# Editing a nanobody against a Colwelliaceae enoyl-CoA hydratase

Target, enoyl-CoA hydratase from Colwelliaceae (possibly a single domain of it): MSEKLVVGAKASLKKSFSDQDVRKFAEVSEDANPIHLDEAAASESIFKQRVVHGALVSSLFSAILGCDLPGQGTIFLGQTVSFKAPVFLNEEIEASVEVMSIHPKRAIVTFKLLALNPQGKVVIEGEAKVMALKHLI

Starting nanobody (VHH): QVQLVESGGGLVRPGGSLRLSCAASGSLSIFNIVGWYRQAPGKQRELVARINSGGNTEYADSVKGRFTISRDNAKNAVYLQMNSLKPEDTAVYYCNADTGGKRSISYWGQGTQVTVSS

Predicted structure:
């Protein structure tokens, strides 16, 4: 019943990305690279099919941090991500954030970022720093 | 935030039994999935047993028939009854509670040491 953040707390979000999702992201982001949108072009790539934008997949971390852990009121200060494997359309991705450290005076919280495909393979790993609401520290 | 505290670990001879308990500081009922994991030195943390809110259980092949998981939402506790213990069961045992679903939050306990030795 404590509202305070605890090292080791983890939150996740499972989502797959449809053709419609990818096209909407391409429109809003201006990233219309054919590898994401054009089946023929993608089939000639090293991935042999369309891939979801890495940035779209990584946006799941923002959703978790802002909605779930720490949640509403969180200020996103920065992140680093490494893309380890492609994400294919309609493939369910599990993105997660885990509390690694908490700076008690500055209210800065460091998170480990991880995204896994259905086979348990890492597709994204990284780190984020946020400022959490004071009552959570 | 929910804190999970394990107890009941210790030293036991092969063939013996232990009962692990995991006490939750808040309501256990919000977690669809609760379970026990273990980690031996130099190895990855592995699932031992888990139980959902509907009472459905899953066990690692290495413990089937010897270990029994249960949960008591009224007492905010999760238990692992470990029978016929083997030296291979030596590890730190961790309690985990997970809300489950599309969006989930999970918590881990600090662990309790189980040592099976002659």
């Amino acid at each position: 019943m404590s509202e305070k953040l605890v090292v080791g707390a983890k939150a996740s979000l499972k989502k797959s990305f449809s053709d419609q999702d990818v096209r909407k992201f391409a429109e809003v982001s201006e990233d219309a690279n054919p590898i994401h949108l054009d089946e023929a072009a993608a089939s000639e790539s090293i991935f042999k099919q369309r891939v979801v934008h890495g940035a779209l997949v990584s946006s799941l971390f923002s959703a978790i941090l802002g909605c779930d852990l720490p949640g509403q009121g969180t200020i996103f200060l920065g992140q680093t991500v490494s893309f380890k494997a492609p994400v294919f359309l309609n493939e369910e991705i599990e993105a997660s954030v885990e509390v690694m450290s908490i700076h008690p005076k500055r209210a800065i919280v460091t998170f480990k970022l991880l995204a896994l495909n259905p086979q348990g393979k890492v597709v994204i790993e990284g780190e984020a720093k946020v400022m959490a609401l004071k009552h959570l520290i | 935030q929910v804190q999970l505290v394990e107890s009941g670990g210790g030293l036991v001879r092969p063939g013996g039994s232990l009962r692990l308990s995991c006490a939750a500081s808040g309501s256990l009922s919000i977690f669809n999935i609760v379970g026990w994991y273990r980690q031996a030195p130099g190895k990855q943390r592995e699932l031992v047993a888990r139980i959902n809110s509907g009472g459905n259980t899953e066990y690692a092949d290495s413990v089937k028939g010897r270990f029994t998981i249960s949960r008591d939402n009224a007492k905010n506790a999760v238990y692992l009854q470990m029978n016929s213990l083997k030296p291979e069961d030596t590890a730190v045992y961790y309690c985990n509670a997970d809300t489950g679903g599309k969006r989930s939050i999970s918590y881990w306990g600090q662990g309790t040491q189980v040592t099976v030795s002659s």

The starting site centred on the target's strand from Gly8 to Lys15, with the helical Asp68 nearby. The nanobody's CDR3 lay along this strand, its Lys102, Ser104 and Ser106 forming backbone hydrogen bonds with target Lys14, Ser12 and Lys10, respectively. Binder Arg103 made a salt bridge with target Asp68, while binder Tyr107 and Gln1 touched the target nearer its N-terminus.

All structures and effects on binding described here were computed, not measured. Each step edited the template, meaning the best design up to that point. Numbering is sequential along each chain and follows no antibody scheme.

## Step 1: Ser106Ile

Taken on its own, Ser106Ile was predicted to be roughly binding-neutral. Isoleucine kept this CDR3 position's backbone hydrogen bond with target Lys10, and its larger side chain added no contact. Nearby, binder Ile105 settled against target Asp68, while binder Ser104 lost one of its hydrogen bonds to target Ser12. The template was unchanged.

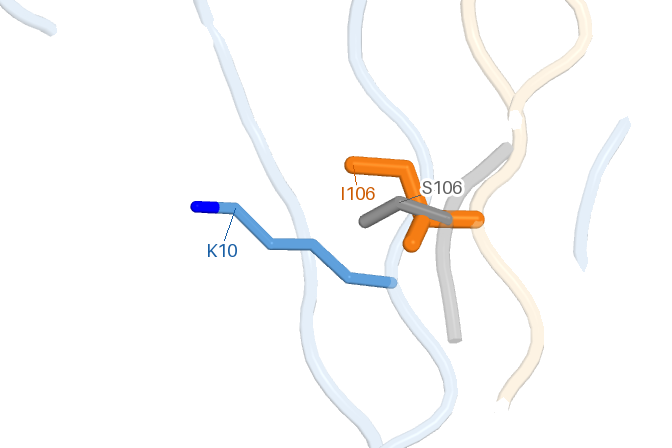
Ser106Ile beside target Lys10, with the old side chain gray, the new one orange and the target blue. These views use one predicted model apiece and draw its polar contacts as dashes; the description keeps to bonds found in a majority of the models.

## Step 2: Ser106Val

The Ser106Val change seemed to do little to predicted binding. Valine reproduced the contacts seen with isoleucine, including the backbone bond to target Lys10. Both residues are β-branched and generally suit strands, but neither offered an advantage here, so serine stayed.

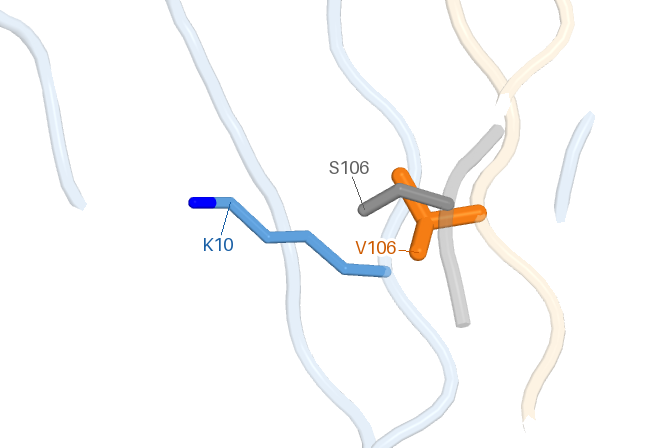
Ser106Val beside target Lys10.

## Step 3: Arg103Glu

Applied to the template, Arg103Glu strongly disfavored binding in the prediction. The CDR3 arginine had rested on target Leu13 and paired with target Asp68. The variant could not be placed reliably, so its contacts were unknown, but exchanging an attraction for repulsion between two carboxylates was a likely cause. Arginine was retained.

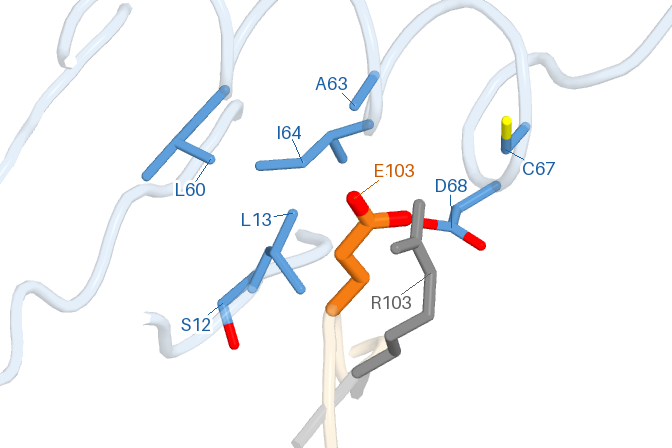
Arg103Glu laid onto the earlier pose, near target Leu13, Ala63, Cys67 and Asp68.

## Step 4: Ser104Trp

By itself, Ser104Trp appeared to disfavor predicted binding. The binder's serine had been hydrogen-bonded to target Ser12, both backbone to backbone and through a side chain. With tryptophan, the pose became uncertain. A bulky indole may have been hard to fit where the two chains ran so close, and the edit was dropped.

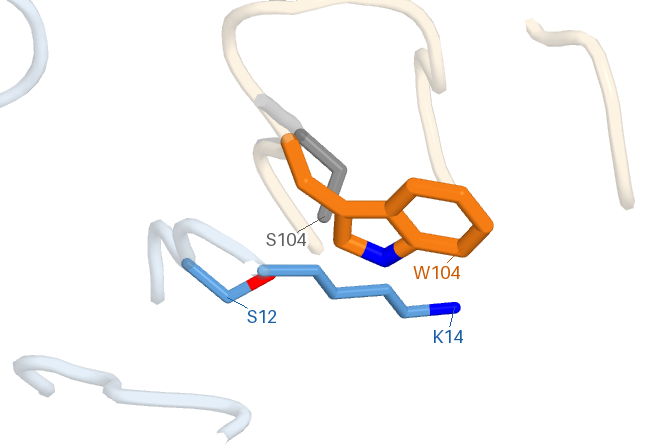
Ser104Trp laid onto the earlier pose, near target Ser12 and Lys14.

## Step 5: Ile105Phe

The Ile105Phe change seemed to help predicted binding. The CDR3 isoleucine had only grazed target Lys10, Ala11 and Asp68, whereas phenylalanine lay against Ala11 and Asp68. Its longer, flat side chain probably reached surface that isoleucine could not, outweighing a hydrogen bond lost between binder Ser104 and target Ser12. Phe105 entered the template.

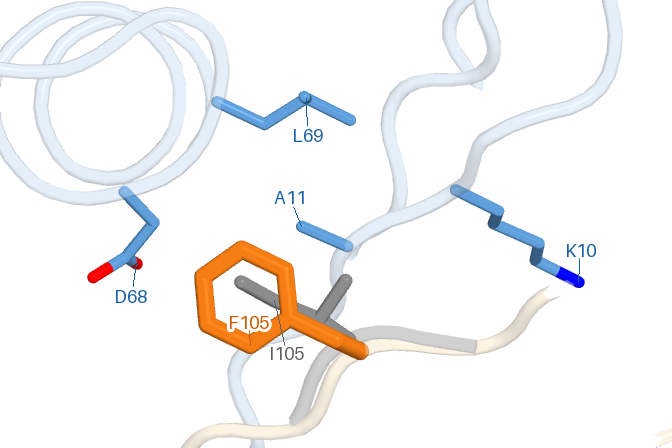
Ile105Phe among target Lys10, Ala11, Asp68 and Leu69.

## Step 6: Ser104Asn/Phe105Ile

Applied to the template, Ser104Asn/Phe105Ile was predicted to disfavor binding. Asparagine preserved the backbone bond with target Ser12, but isoleucine again made only glancing contact. Binder Tyr107 also lost its packing on target Ala9, and binder Gln1 its backbone bond with target Ser2. Giving up the ring plausibly contributed, although asparagine's share could not be separated. Neither edit was kept.

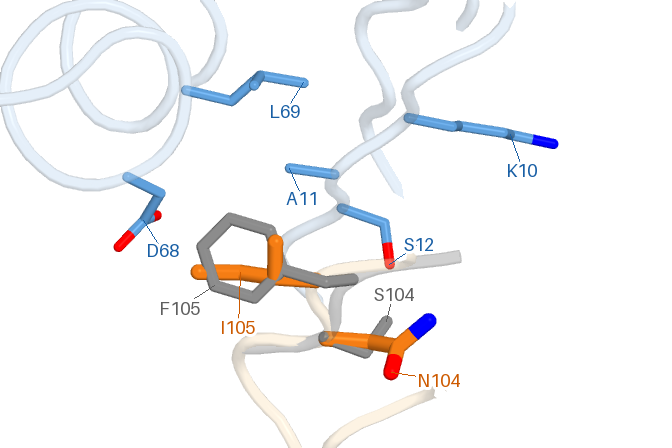
Ser104Asn/Phe105Ile near target Lys10, Ala11, Ser12, Asp68 and Leu69.

## Step 7: Lys102Arg

On its own, Lys102Arg appeared about neutral for predicted binding. Like lysine, arginine lay against target Leu13 and bonded to the backbone of target Lys14, and it added some packing on Lys14. The two long, positive side chains seemed to do much the same job, and the template kept lysine.

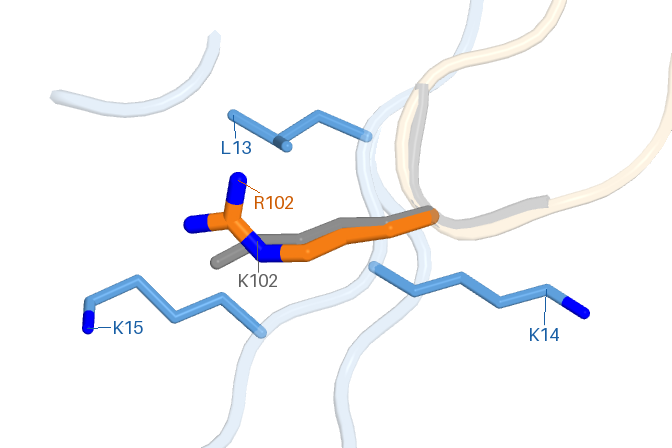
Lys102Arg beside target Leu13, Lys14 and Lys15.

## Step 8: Lys102Leu/Ser104Ala

The Lys102Leu/Ser104Ala change seemed to hurt predicted binding badly. The original CDR3 residues had paired with the backbone of target Lys14 and Ser12, but the variant yielded no dependable pose. One edit removed a long, charged side chain and the other a hydroxyl. Either or both could have been responsible, and both were discarded.

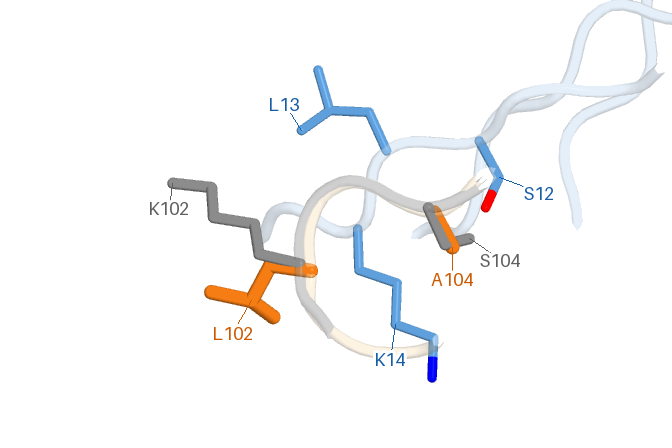
Lys102Leu/Ser104Ala near target Ser12, Leu13 and Lys14.

## Step 9: Ser106Gly

Applied to the template, Ser106Gly strongly favored binding in the prediction. Glycine gave up serine's packing on target Lys10 but kept the backbone bond. The larger changes were elsewhere: the binder's framework engaged, with Gln44 hydrogen-bonding to target Glu125 and Arg45 forming a salt bridge with target Glu98, though close to the positive target Lys112. Meanwhile, binder Phe105 eased away from target Ala11 and Asp68.

Glycine has no side chain and allows unusual backbone angles, so it may have let the nanobody settle into a position where its framework reached the target. Gly106 was carried forward.

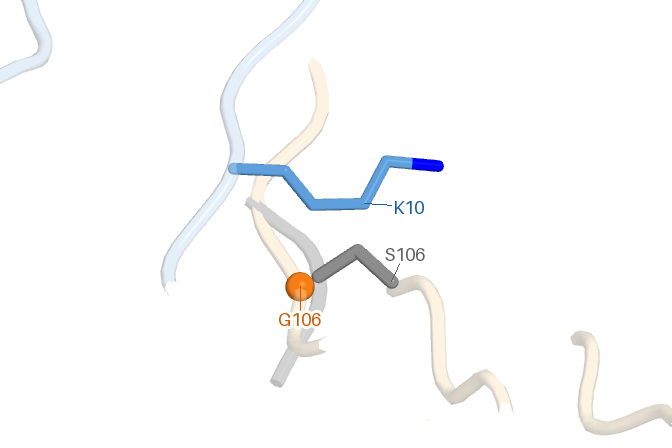
Ser106Gly beside target Lys10.

## Step 10: Gly106Val

Taken on its own, Gly106Val was predicted to disfavor binding sharply. The backbone bond with target Lys10 survived and binder Phe105 returned to target Ala11 and Asp68, but binder Gln44 and Arg45 lost their partners. Valine had been as good as serine in step 2, presumably because there were no such framework contacts to lose. Glycine stayed.

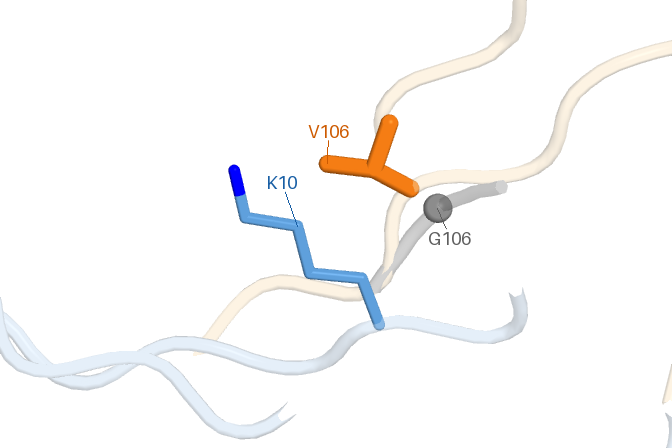
Gly106Val beside target Lys10.

## Step 11: Phe105Leu

The Phe105Leu change seemed to hurt predicted binding greatly. In this template the ring only brushed target Lys10 and Ala11, and leucine actually packed more closely on Ala11. However, binder Gln44 lost its bond to target Glu125. The local contacts did not explain so large a decline; perhaps the ring helped hold the overall orientation. Phenylalanine was retained.

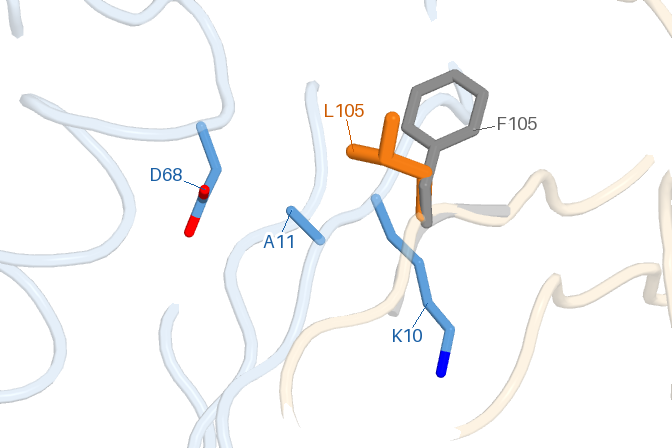
Phe105Leu near target Lys10, Ala11 and Asp68.

## Step 12: Asn96Asp/Lys102Arg

Applied to the template, Asn96Asp/Lys102Arg was predicted to favor binding. Asn96, at the base of CDR3, had scarcely reached target Lys10. Aspartate formed a salt bridge with that lysine, and binder Asp98 now packed against it too. Arg102 kept the backbone bond with target Lys14 and added packing on target Leu13, while approaching the like-charged target Lys15.

The new charge pair was an appealing explanation, since Lys102Arg had been neutral in step 7. That was a different template, however, and Asn96Asp was never tried alone, so the gain belonged to the pair. Both edits were carried forward.

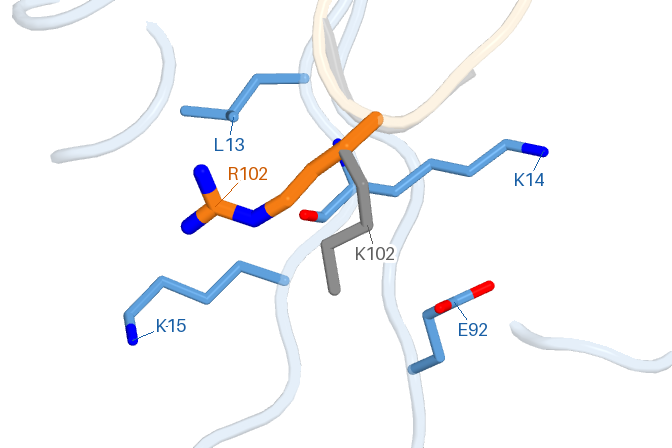
The Lys102Arg edit near target Leu13, Lys14, Lys15 and Glu92.

## Step 13: Tyr107Ser

By itself, Tyr107Ser appeared to disfavor predicted binding strongly. The tyrosine at the end of CDR3 had covered target Val6 and Ala9, and without it no reliable pose emerged. Serine was probably too small and polar to cover this nonpolar patch. Tyrosine remained in the template.

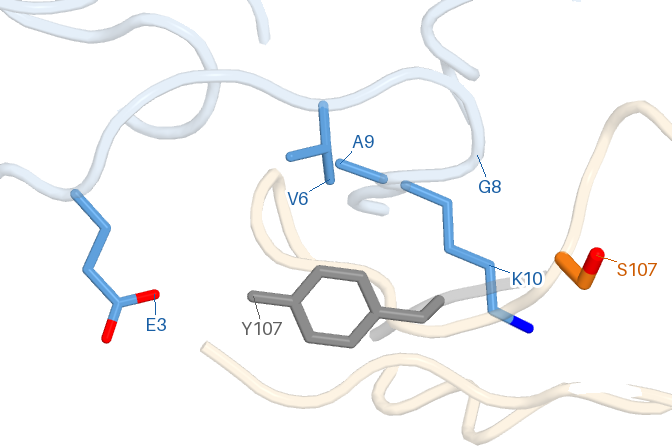
Tyr107Ser laid onto the earlier pose, near target Val6, Gly8, Ala9 and Lys10.

## Step 14: Arg103Phe

The Arg103Phe change seemed to hurt predicted binding. Phenylalanine maintained the packing on target Leu13 but could not form the salt bridge with target Asp68. A new contact between binder Phe105 and target Met1 did not compensate. Packing alone appeared insufficient at this position, and the edit was not kept.

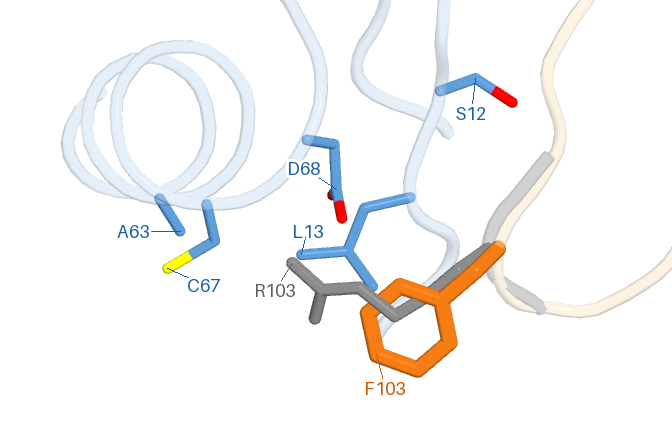
Arg103Phe near target Leu13, Ala63, Cys67 and Asp68.

## Step 15: Gly106Asn

Applied to the template, Gly106Asn heavily disfavored binding in the prediction. The backbone bond with target Lys10 persisted, but binder Gln44 lost both target Val122 and Glu125, and binder Phe105 shifted back onto target Ala11 and Asp68. Asparagine is polar and tolerates some of glycine's backbone angles, yet it behaved much like valine. The template kept glycine.

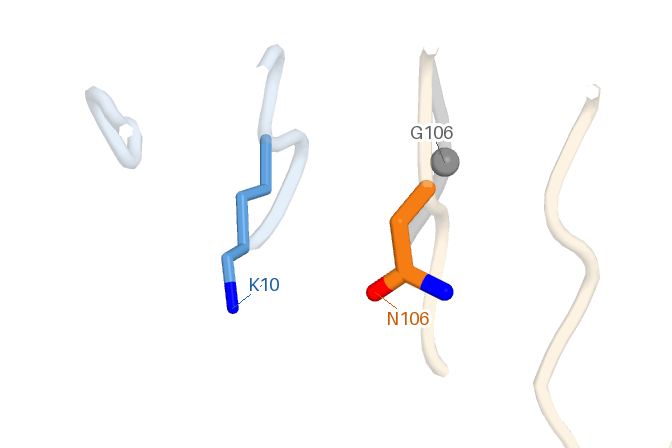
Gly106Asn beside target Lys10.

## Step 16: Gly106Ser

On its own, Gly106Ser was predicted to disfavor binding markedly. Restoring the starting residue left the backbone bond with target Lys10 intact, but again detached binder Gln44 from target Val122 and Glu125 and returned binder Phe105 to target Ala11 and Asp68. Even a small side chain thus seemed to obstruct the arrangement that glycine allowed. Gly106 stayed.

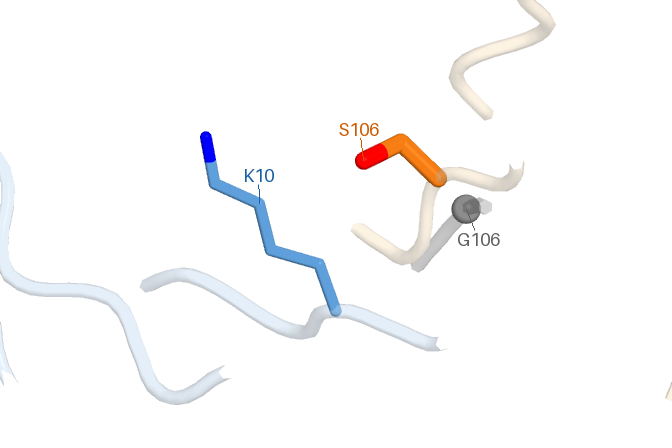
Gly106Ser beside target Lys10.

## Step 17: Arg102Gly

The Arg102Gly change seemed to hurt predicted binding severely. Glycine kept the backbone bond with target Lys14 and removed the positive charge near target Lys15. However, the packing on target Leu13 disappeared, as did binder Gln44's contact with target Val122. Lost packing, and perhaps a floppier loop, apparently outweighed any relief from repulsion. Arginine was retained.

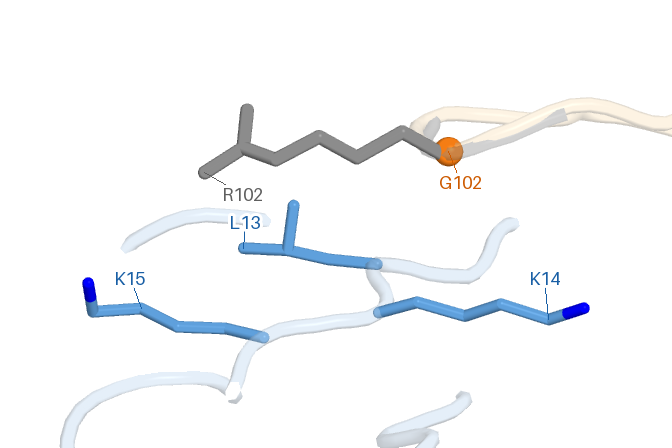
Arg102Gly beside target Leu13, Lys14 and Lys15.

## Step 18: Arg103Tyr

Applied to the template, Arg103Tyr was predicted to disfavor binding. Like phenylalanine, tyrosine rested on target Leu13, and its hydroxyl supplied no replacement for the salt bridge with target Asp68. Together with the glutamate and phenylalanine variants, this suggested that the positive charge mattered. The template was unchanged.

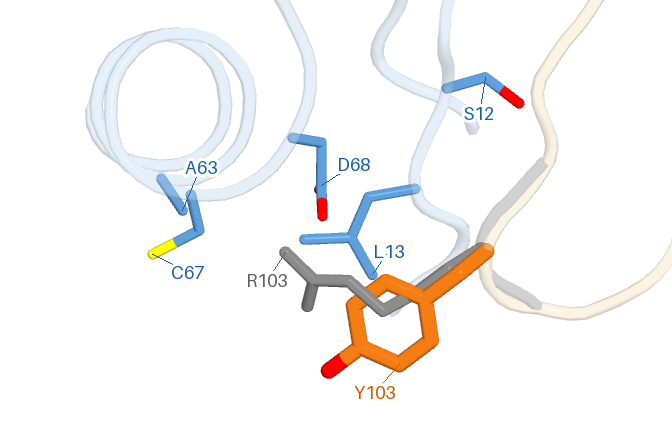
Arg103Tyr near target Leu13, Ala63, Cys67 and Asp68.

## The resulting design

The best design was the template from step 12, carrying Asn96Asp/Lys102Arg/Ile105Phe/Ser106Gly. Its interface was modelled with confidence, and its predicted binding was far better than that of the starting nanobody.

Final sequence: QVQLVESGGGLVRPGGSLRLSCAASGSLSIFNIVGWYRQAPGKQRELVARINSGGNTEYADSVKGRFTISRDNAKNAVYLQMNSLKPEDTAVYYCDADTGGRRSFGYWGQGTQVTVSS

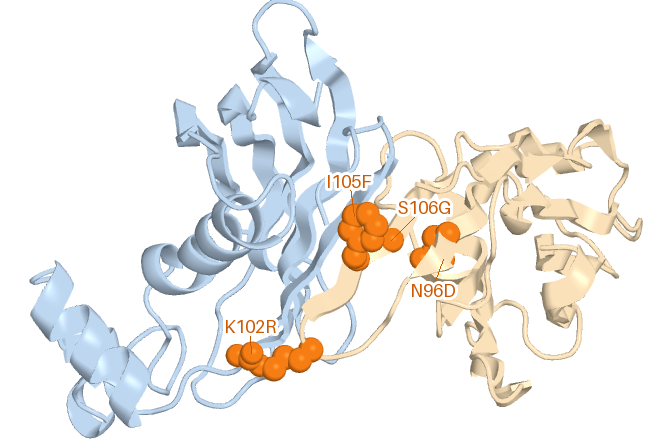
The final complex, with the target pale blue, the binder pale orange and the side chains that differ from the start as orange spheres.

## What this target wants from a binder

The predictions favored a CDR3 paired with the target's strand, through backbone bonds from binder positions 102, 104, 106 and 108 to target Lys14, Ser12, Lys10 and Gly8. Those bonds were not enough, since several poorer variants kept them at the edited position. Glycine was strongly preferred at binder position 106, probably because it let framework Gln44 and Arg45 reach target Glu125 and Glu98.

Among the binder's other side chains, the predictions favored a long one, lysine or arginine, at 102 against target Leu13, arginine at 103 for target Asp68, and the small serine at 104. They favored aromatic rings at 105 and 107, where phenylalanine finally lay on target Leu69 and tyrosine on target Val6 and Ala9. Binder Asp96 and Asp98 complemented target Lys10, although neither was tested in isolation.

The binder changes to avoid, by these predictions, were a side chain at 106, an acidic or aromatic residue at 103, tryptophan at 104, glycine at 102, and loss of the ring at 105 or 107.